The starting design was a 119-residue nanobody modelled against a LysR family transcriptional regulator from Bacteroidota, possibly just one domain of that protein.

Target sequence: MTELKTEFTGKLYLEVKGERVIGPGRVELLERIQESGSIRQAALQMKMSYRQAWQFIDHMNTHLGEPVIVSSRGGKGGGKAAITPKGLEVIALFKAFHAEFQQFLRNKNSQTEF

Starting nanobody: EVQLLESGGGLVQPGGSLRLSCAASGRTDDILAMAWFRQAPGKERELVSEISPGGSTKYADSVKGRFTISRDNSKNTLYLQMNSLKPEDTAVYYCNALADEEGRAVEYWGQGTLVTVSS

A model of the two together, with the target as the first chain:
């Protein structure tokens, strides 16, 4: 046994054809849009510009094959935004796996000695 | 980290054409979107054109119909075809890449390439 305190860590991502599409940051963005109804407000809360947030959303919509967020006015600049049923499904699936993944890491770290 | 290198700028007469290129290198896997910005003397940097992850494009009103953005993902290269150039297009043109680094939006910029449209 060593005196070193060690910890295995990891991050969970959902990939589509080798592309990282969903991760903890993307889920946070989706949840903030769901809560506020506003891409602009969610972007402010995550310290990114509206342009940057929109590009994250476009990336998810593109690689998931259907929208996770839609605008009530169909575009940029200030309409209402809504999470789609696909978006809700993705959030729920990712969060469930993420919780299991974090529990697995906690269990292994409590059992691991160097 | 991402490095961007622009090329293709120069002096051209009104009505002429130029094609700008931007080569991306480094950790290009994280790049989501790429864009061209420009900065004319005494003005703020402005978005000229952007290509999104899904391939959709956006143009400033002043360049619509004259400029075409394109991206070759296999070469990590961004292009701007500039036709029907006007003196007001004179500016330093900057390549921009937007990356997602662990949920954080990070932008990378090239050093710029000068385009001068003059008689």
């Amino acid at each position: 046994m060593t005196e070193l305190k060690t910890e295995f860590t990891g991050k969970l991502y959902l990939e589509v054809k080798g592309e990282r599409v969903i991760g903890p940051g993307r889920v946070e963005l989706l949840e903030r849009i769901q809560e506020s109804g506003s891409i602009r407000q969610a972007a402010l809360q995550m310290k990114m510009s509206y342009r940057q947030a929109w590009q994250f959303i476009d990336h998810m919509n593109t690689h998931l094959g259907e929208p996770v967020i839609v605008s009530s006015r169909g575009g940029k600049g200030g309409g209402k935004a809504a999470i789609t049923p696909k978006g809700l499904e993705v959030i729920a699936l990712f969060k469930a796996f993420h919780a299991e993944f974090q529990q697995f890491l906690r269990n292994k770290n409590s059992q691991t000695e160097f | 980290e991402v490095q961007l290198l622009e090329s293709g700028g120069g002096l051209v007469q009104p009505g002429g054409s130029l094609r700008l290129s931007c080569a991306a290198s480094g950790r290009t896997d994280d790049i989501l979107a790429m864009a061209w910005f420009r900065q004319a003397p005494g003005k703020e940097r402005e978005l000229v054109s952007e290509i999104s992850p899904g391939g959709s494009t956006k143009y400033a009103d002043s360049v619509k119909g004259r400029f075409t953005i394109s991206r070759d993902n296999s070469k990590n290269t961004l292009y701007l075809q500039m036709n029907s150039l006007k003196p007001e297009d004179t500016a330093v043109y900057y390549c921009n890449a937007l990356a997602d680094e662990e949920g954080r939006a990070v932008e990378y910029w090239g050093q710029g390439t000068l385009v001068t449209v003059s008689s």

Every structure and effect described here is a computed prediction that has not been verified by measurement. Residues are numbered sequentially along each chain, rather than by an antibody scheme.

The nanobody sat mainly on a helical stretch of the target, from Arg51 to His59. In CDR1, Leu32 rested on target Phe56 and His59, and Ala33 on Gln55. In CDR2, Glu50 and Ser52 hydrogen-bonded to target Gln55, while Pro53 and the Gly54 backbone met Asp58. Binder Phe37, Glu50, Asn96 and Glu107 surrounded target Arg51. In CDR3, Leu98 and Ala105 lay against the helix, and Asp100 and Glu102 formed salt bridges with target Arg26 and Lys11, respectively.

## Mutant 1: positions 50 and 102

With p.Glu50Asp/p.Glu102Asp, predicted affinity increased relative to the starting design. Each substitution shortened an acidic side chain by one carbon. Asp50 kept the salt bridge to target Arg51 but lost its packing there and its hydrogen bond to Gln55. Asp102 held on to target Lys11 and added a hydrogen bond to Tyr13, both loop residues. Binder Ser52 also switched from target Gln55 to Asp58. Shorter acids may have paired with less loss of flexibility, though neither was tested alone. This became the working design.

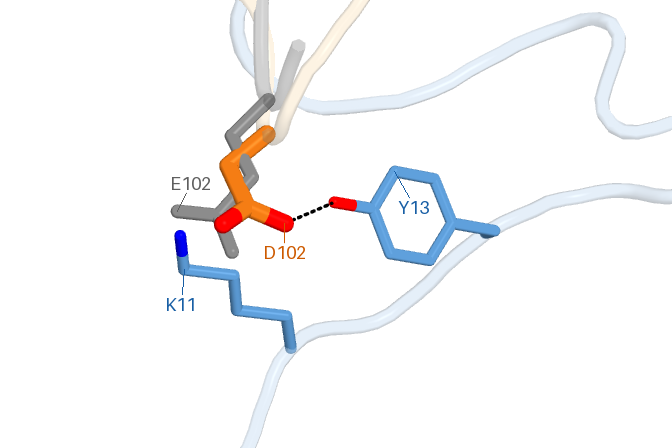
Binder p.Glu102Asp beside target Lys11 and Tyr13, with the old side chain gray, the new one orange and target residues blue. The close-ups each come from a single predicted structure, whose polar contacts are dashed; the text goes by what most predictions agree on, which may be fewer bonds.

## Mutant 2: positions 54 and 103

Against the working design, p.Gly54His/p.Gly103Ser lost heavily on predicted affinity. Gly54 had hydrogen-bonded through its backbone to target Asp58, and Gly103 had only grazed target Gly25. The mutant could not be placed reliably. Glycine fits tight spaces and unusual backbone angles, so either new side chain might have disturbed its loop.

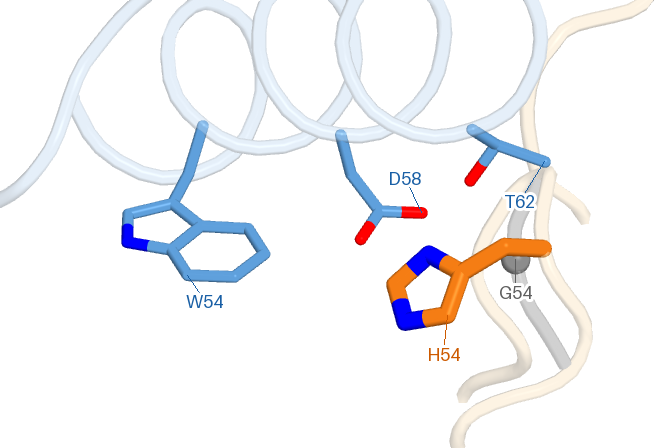
Binder p.Gly54His, laid onto the earlier pose, near target Trp54, Asp58 and Thr62.

## Mutant 3: positions 35 and 105

For p.Ala35Tyr/p.Ala105Tyr, predicted binding moved sharply downward. Ala35, in CDR1, had been just within reach of target Arg51, while Ala105 had nestled against Gln52 and Phe56. No dependable binding geometry emerged, suggesting that at least one site lacked room for an aromatic ring.

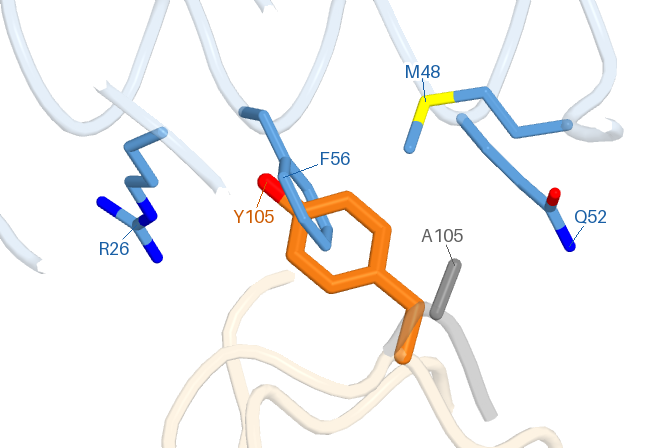
Binder p.Ala105Tyr, laid onto the earlier pose, near target Met48, Gln52 and Phe56.

## Mutant 4: position 32

The substitution p.Leu32Phe decreased predicted affinity relative to the working design. The ring kept leucine's contacts with target Phe56 and His59 and also reached Gln55. However, binder Leu98 came away from Phe56, and Asp102 lost its bond to target Tyr13. Although binder Asn96 regained a hydrogen bond to target Arg51, the extra bulk may have unsettled CDR3.

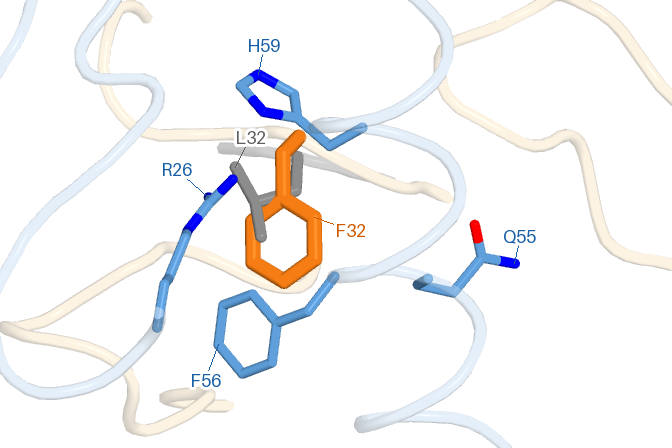
Binder p.Leu32Phe among target Gln55, Phe56 and His59.

## Mutant 5: positions 98 and 100

The p.Leu98Arg/p.Asp100Leu mutant fell far behind the working design on predicted affinity. Leu98 had covered target Gln52, Gln55 and Phe56, and Asp100 had paired with Arg26. The model found no convincing pose. One substitution put a charge into a packed site and the other removed a salt-bridge partner, so either could have been costly.

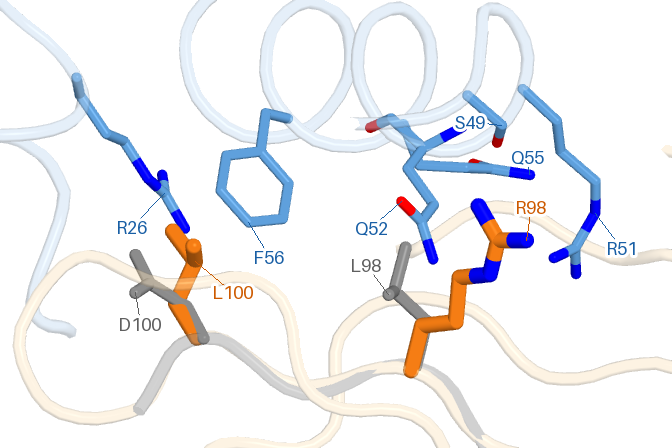
Binder p.Leu98Arg/p.Asp100Leu, laid onto the earlier pose, near target Arg26, Gln52, Gln55 and Phe56.

## Mutant 6: positions 102 and 105

Predicted binding dropped steeply with p.Asp102Glu/p.Ala105Phe, and the mutant's placement was uncertain. Glutamate had already paired with target Lys11 in the starting design. Suspicion therefore fell more on binder position 105, where a ring had again replaced the small methyl group facing target Gln52 and Phe56.

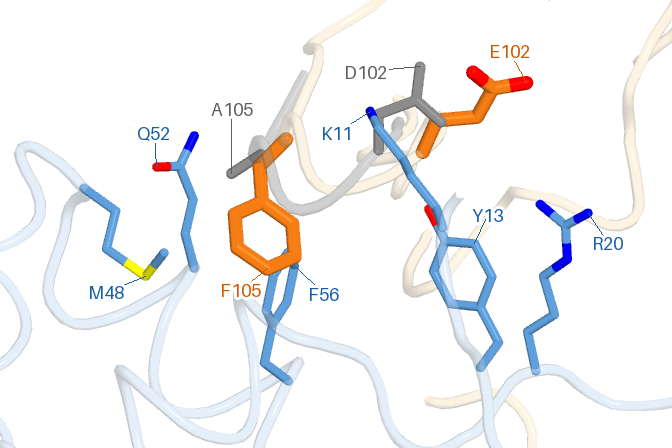
Binder p.Asp102Glu/p.Ala105Phe, laid onto the earlier pose, with target Lys11, Tyr13, Gln52 and Phe56.

## Mutant 7: position 96

With p.Asn96Lys, predicted affinity roughly matched the working design. Asn96 had by now only brushed target Arg51, and lysine found no lasting partner. Binder Glu107 lost its salt bridge to Arg51, while Pro53 gained contact with target Gln55. Position 96 seemed to contribute little directly, and the substitution was not kept.

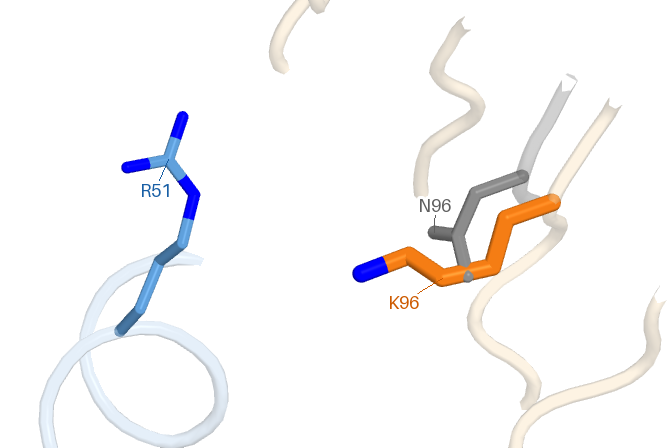
Binder p.Asn96Lys near target Arg51.

## Mutant 8: positions 52 and 102

Against the working design, p.Ser52His/p.Asp102Trp was predicted to lose by a wide margin. Ser52 had hydrogen-bonded to target Asp58, and Asp102 had engaged Lys11 and Tyr13. No trustworthy pose remained. Tryptophan cannot form a salt bridge, which offered one explanation, but the bulkier histidine may also have mattered.

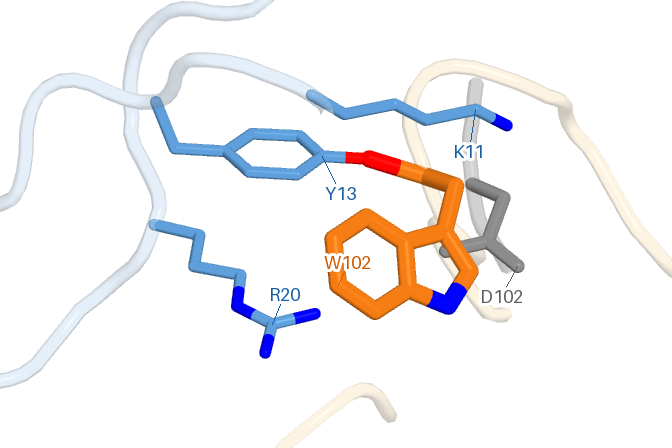
Binder p.Asp102Trp with target Lys11, Tyr13 and Arg20.

## Mutant 9: position 52

For p.Ser52Met, predicted binding showed no clear change. Methionine exchanged serine's hydrogen bond to target Asp58 for packing against Gln55 and Asp58. Binder Glu107 lost its links to target Arg51 and Gln52, and Asp102 its bond to Tyr13. The new packing may have offset these losses. The working design kept serine.

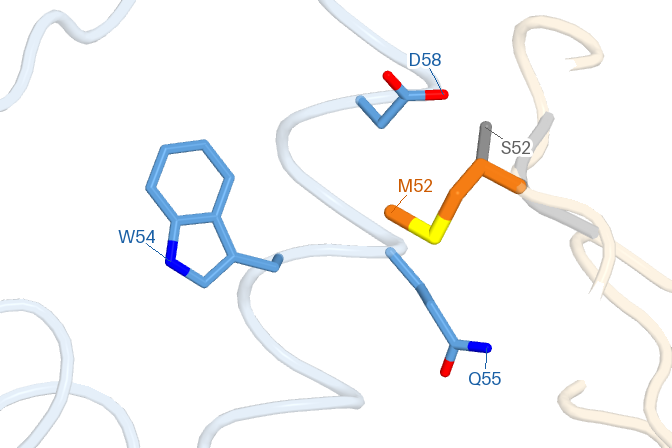
Binder p.Ser52Met beside target Trp54, Gln55 and Asp58.

## Mutant 10: positions 32 and 54

With p.Leu32Tyr/p.Gly54Lys, predicted affinity decreased greatly, and the nanobody had no well-defined placement. Tyrosine added bulk over target Phe56 and His59, where phenylalanine had already fared poorly. Lysine might have been expected to pair with target Asp58, but it also replaced a glycine lying close to the helix. Their effects could not be separated.

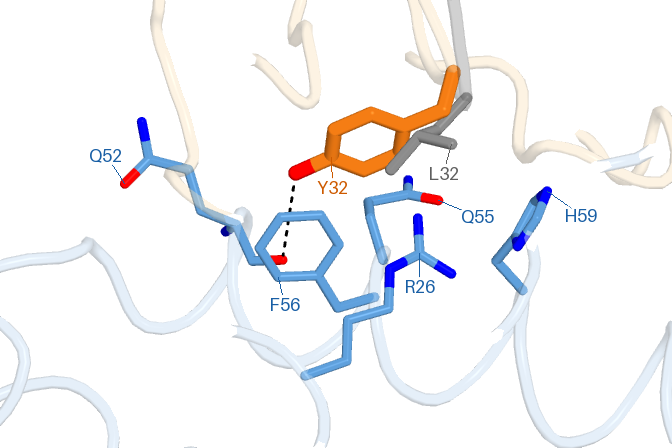
Binder p.Leu32Tyr near target Arg26, Gln55, Phe56 and His59.

## Mutant 11: positions 54 and 100

The p.Gly54Leu/p.Asp100Thr mutant trailed the working design badly on predicted affinity, and its pose was unresolved. Leucine may have crowded the backbone's approach to target Asp58. Threonine, though polar, lacked the charge with which binder Asp100 had paired with target Arg26.

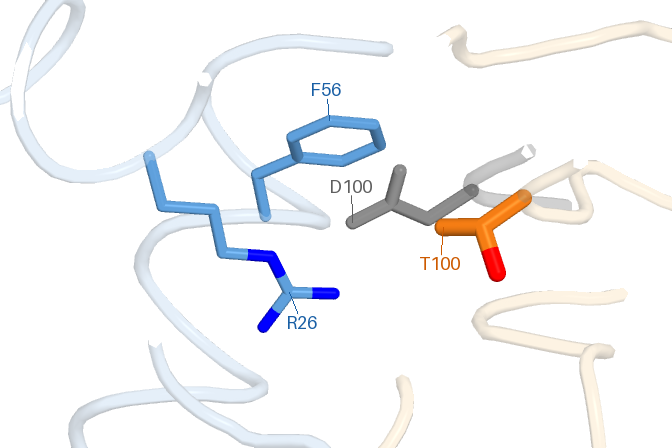
Binder p.Asp100Thr, laid onto the earlier pose, near target Arg26 and Phe56.

## Mutant 12: position 98

Predicted binding fell sharply with p.Leu98Ala alone, and the model could no longer position the nanobody with confidence. Leucine had spanned target Gln52, Gln55 and Phe56, which a methyl group would be too short to do. Together with the earlier arginine mutant, this suggested a need for substantial nonpolar bulk here.

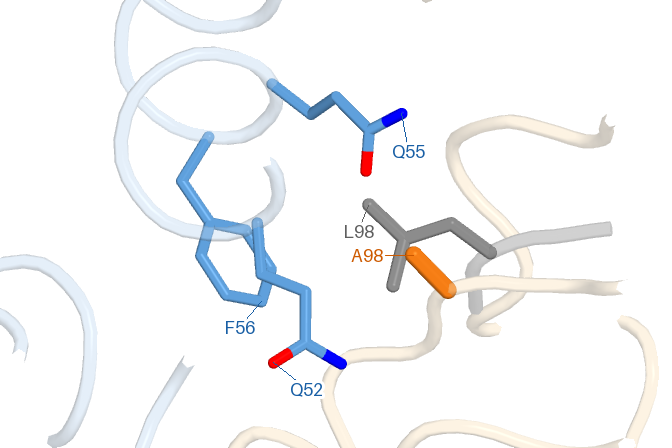
Binder p.Leu98Ala facing target Gln52, Gln55 and Phe56.

## Mutant 13: position 53

The substitution p.Pro53Asp increased predicted affinity relative to the working design. Proline had leaned on target Asp58 and His59; aspartate kept the His59 contact and hydrogen-bonded to His63. Binder Asp50 recovered its bond to target Gln55, and binder Lys58 settled against target Trp54. These gains apparently outweighed the new acid's proximity to the like-charged target Glu19, along with the loss of Gly54's backbone bond and of Leu98's contact with target Phe56. This became the working design.

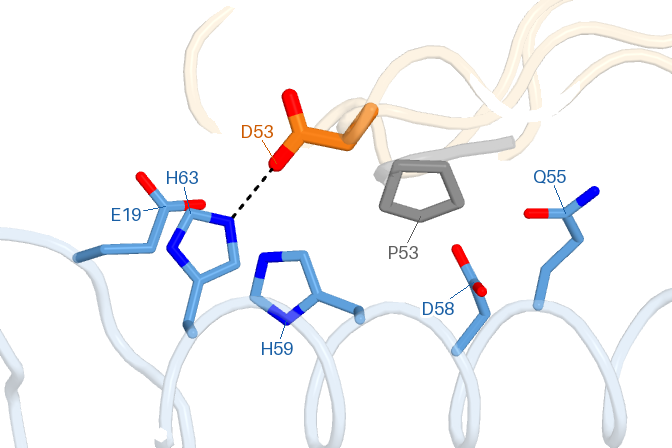
Binder p.Pro53Asp near target Glu19, Asp58, His59 and His63.

## Mutant 14: positions 32 and 52

Against the working design, p.Leu32Lys/p.Ser52Asn lost heavily on predicted affinity. Lys32 still lay on target Phe56 and His59 and added a salt bridge to Glu19, while Asn52 preserved the hydrogen bond to Asp58. Binder Lys58 left target Trp54, and Asn96 lost its intermittent bond to Arg51. These contacts did not explain so large a drop, although partly burying a lysine could have carried a cost.

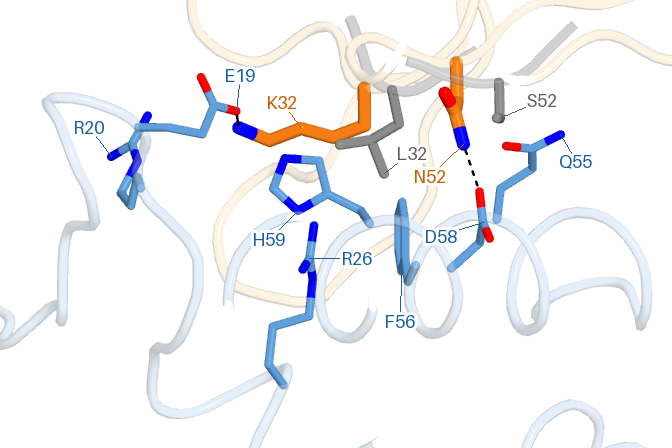
Binder p.Leu32Lys/p.Ser52Asn with target Glu19, Phe56, Asp58 and His59.

## Mutant 15: positions 32 and 34

For p.Leu32Val/p.Met34Tyr, predicted binding moved upward. The smaller Val32 still covered target Phe56 and His59, and binder Leu98 returned to Phe56, although Asp50 and Asn96 loosened their contacts with target Arg51. Tyr34, like the methionine before it, scarcely reached Arg51. Valine may have left CDR3 more room, or tyrosine may have adjusted CDR1 indirectly. Both were carried into the working design.

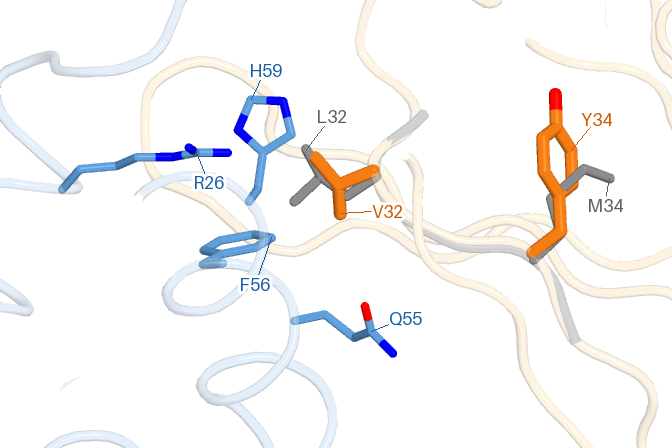
Binder p.Leu32Val/p.Met34Tyr, shown with target Gln55, Phe56 and His59.

## Mutant 16: positions 32 and 102

With p.Val32Asn/p.Asp102Glu, predicted affinity stayed about level with the working design. The compact Asn32 maintained packing on target Phe56 and His59 and added a hydrogen bond to Arg26. Glu102 kept the salt bridge to target Lys11 but lost its packing there and the bond to Tyr13. A gain and a loss may have cancelled, and neither substitution was retained.

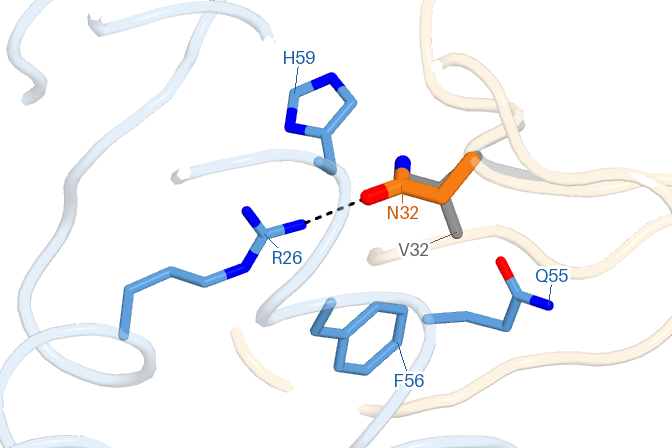
Binder p.Val32Asn near target Arg26, Phe56 and His59.

## Mutant 17: position 100

The p.Asp100Val mutant finished far below the working design on predicted affinity. Valine still touched target Phe56, but the salt bridge to Arg26 was gone, with no other contact changes. This single substitution pointed to the charge as the important feature, consistent with the earlier leucine and threonine mutants.

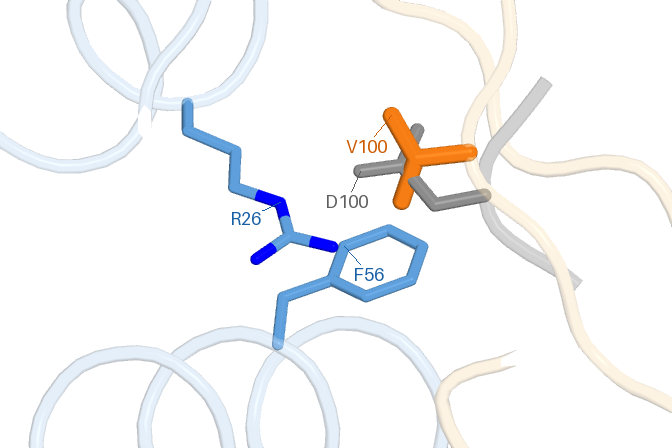
Binder p.Asp100Val beside target Arg26 and Phe56.

## Mutant 18: positions 32 and 102

Predicted binding declined steeply with p.Val32Met/p.Asp102Trp. Met32 retained contact with target Phe56 and His59, but binder Leu98 again slipped off Phe56. Trp102 lay against target Tyr13 and made a backbone hydrogen bond with it, yet abandoned Lys11. The missing salt bridge was a plausible cause, though the longer methionine may have shared the blame.

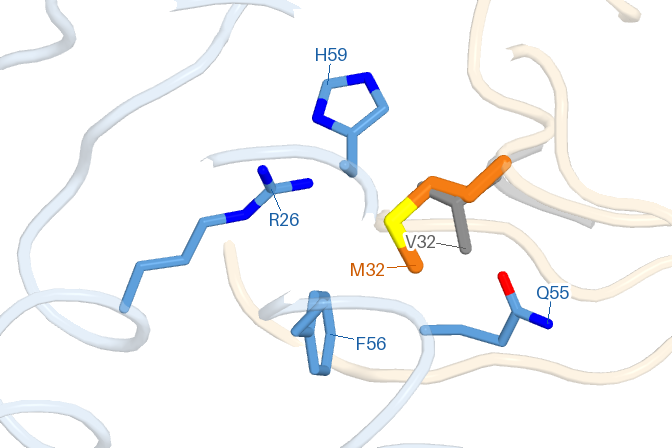
Binder p.Val32Met near target Gln55, Phe56 and His59.

## What the predictions favored

The best design overall was mutant 15, carrying p.Leu32Val/p.Met34Tyr/p.Glu50Asp/p.Pro53Asp/p.Glu102Asp. Its interface was modelled with confidence, and its predicted binding was far better than that of the starting design.

Final sequence: EVQLLESGGGLVQPGGSLRLSCAASGRTDDIVAYAWFRQAPGKERELVSDISDGGSTKYADSVKGRFTISRDNSKNTLYLQMNSLKPEDTAVYYCNALADEDGRAVEYWGQGTLVTVSS

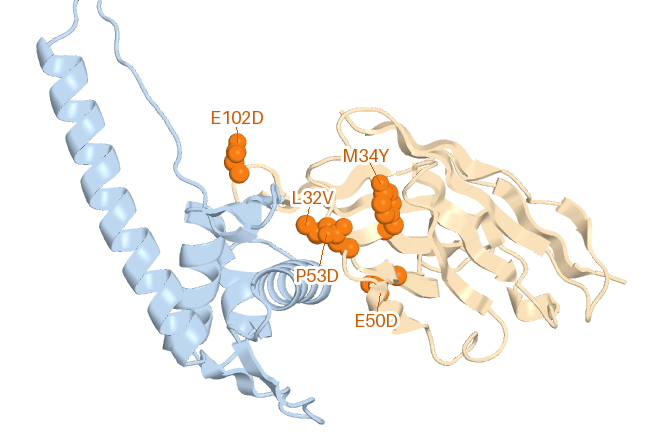
The final complex, with the target pale blue, the binder pale orange and side chains that differ from the start as orange spheres.

The predictions favored a snug nonpolar patch over target Phe56, bordered by acids. The clearest requirements were binder Leu98 across the target helix and Asp100 opposite target Arg26. They also favored an acid at binder position 102 for target Lys11, with aspartate reaching Tyr13 as well, and aspartate at 53 for target His63. Binder Asp50 and Glu107 paired with target Arg51, although Glu107's salt bridge could be lost at little apparent cost. Position 32 did best with a compact side chain such as valine, accompanied by Tyr34, while 52 tolerated methionine and 96 tolerated lysine.

The predictions argued against shrinking binder Leu98, neutralizing Asp100 or putting an aromatic ring at 32. On weaker evidence, drawn only from paired substitutions, they also discouraged replacing Gly54, enlarging Ala105 to a ring and placing tryptophan at 102.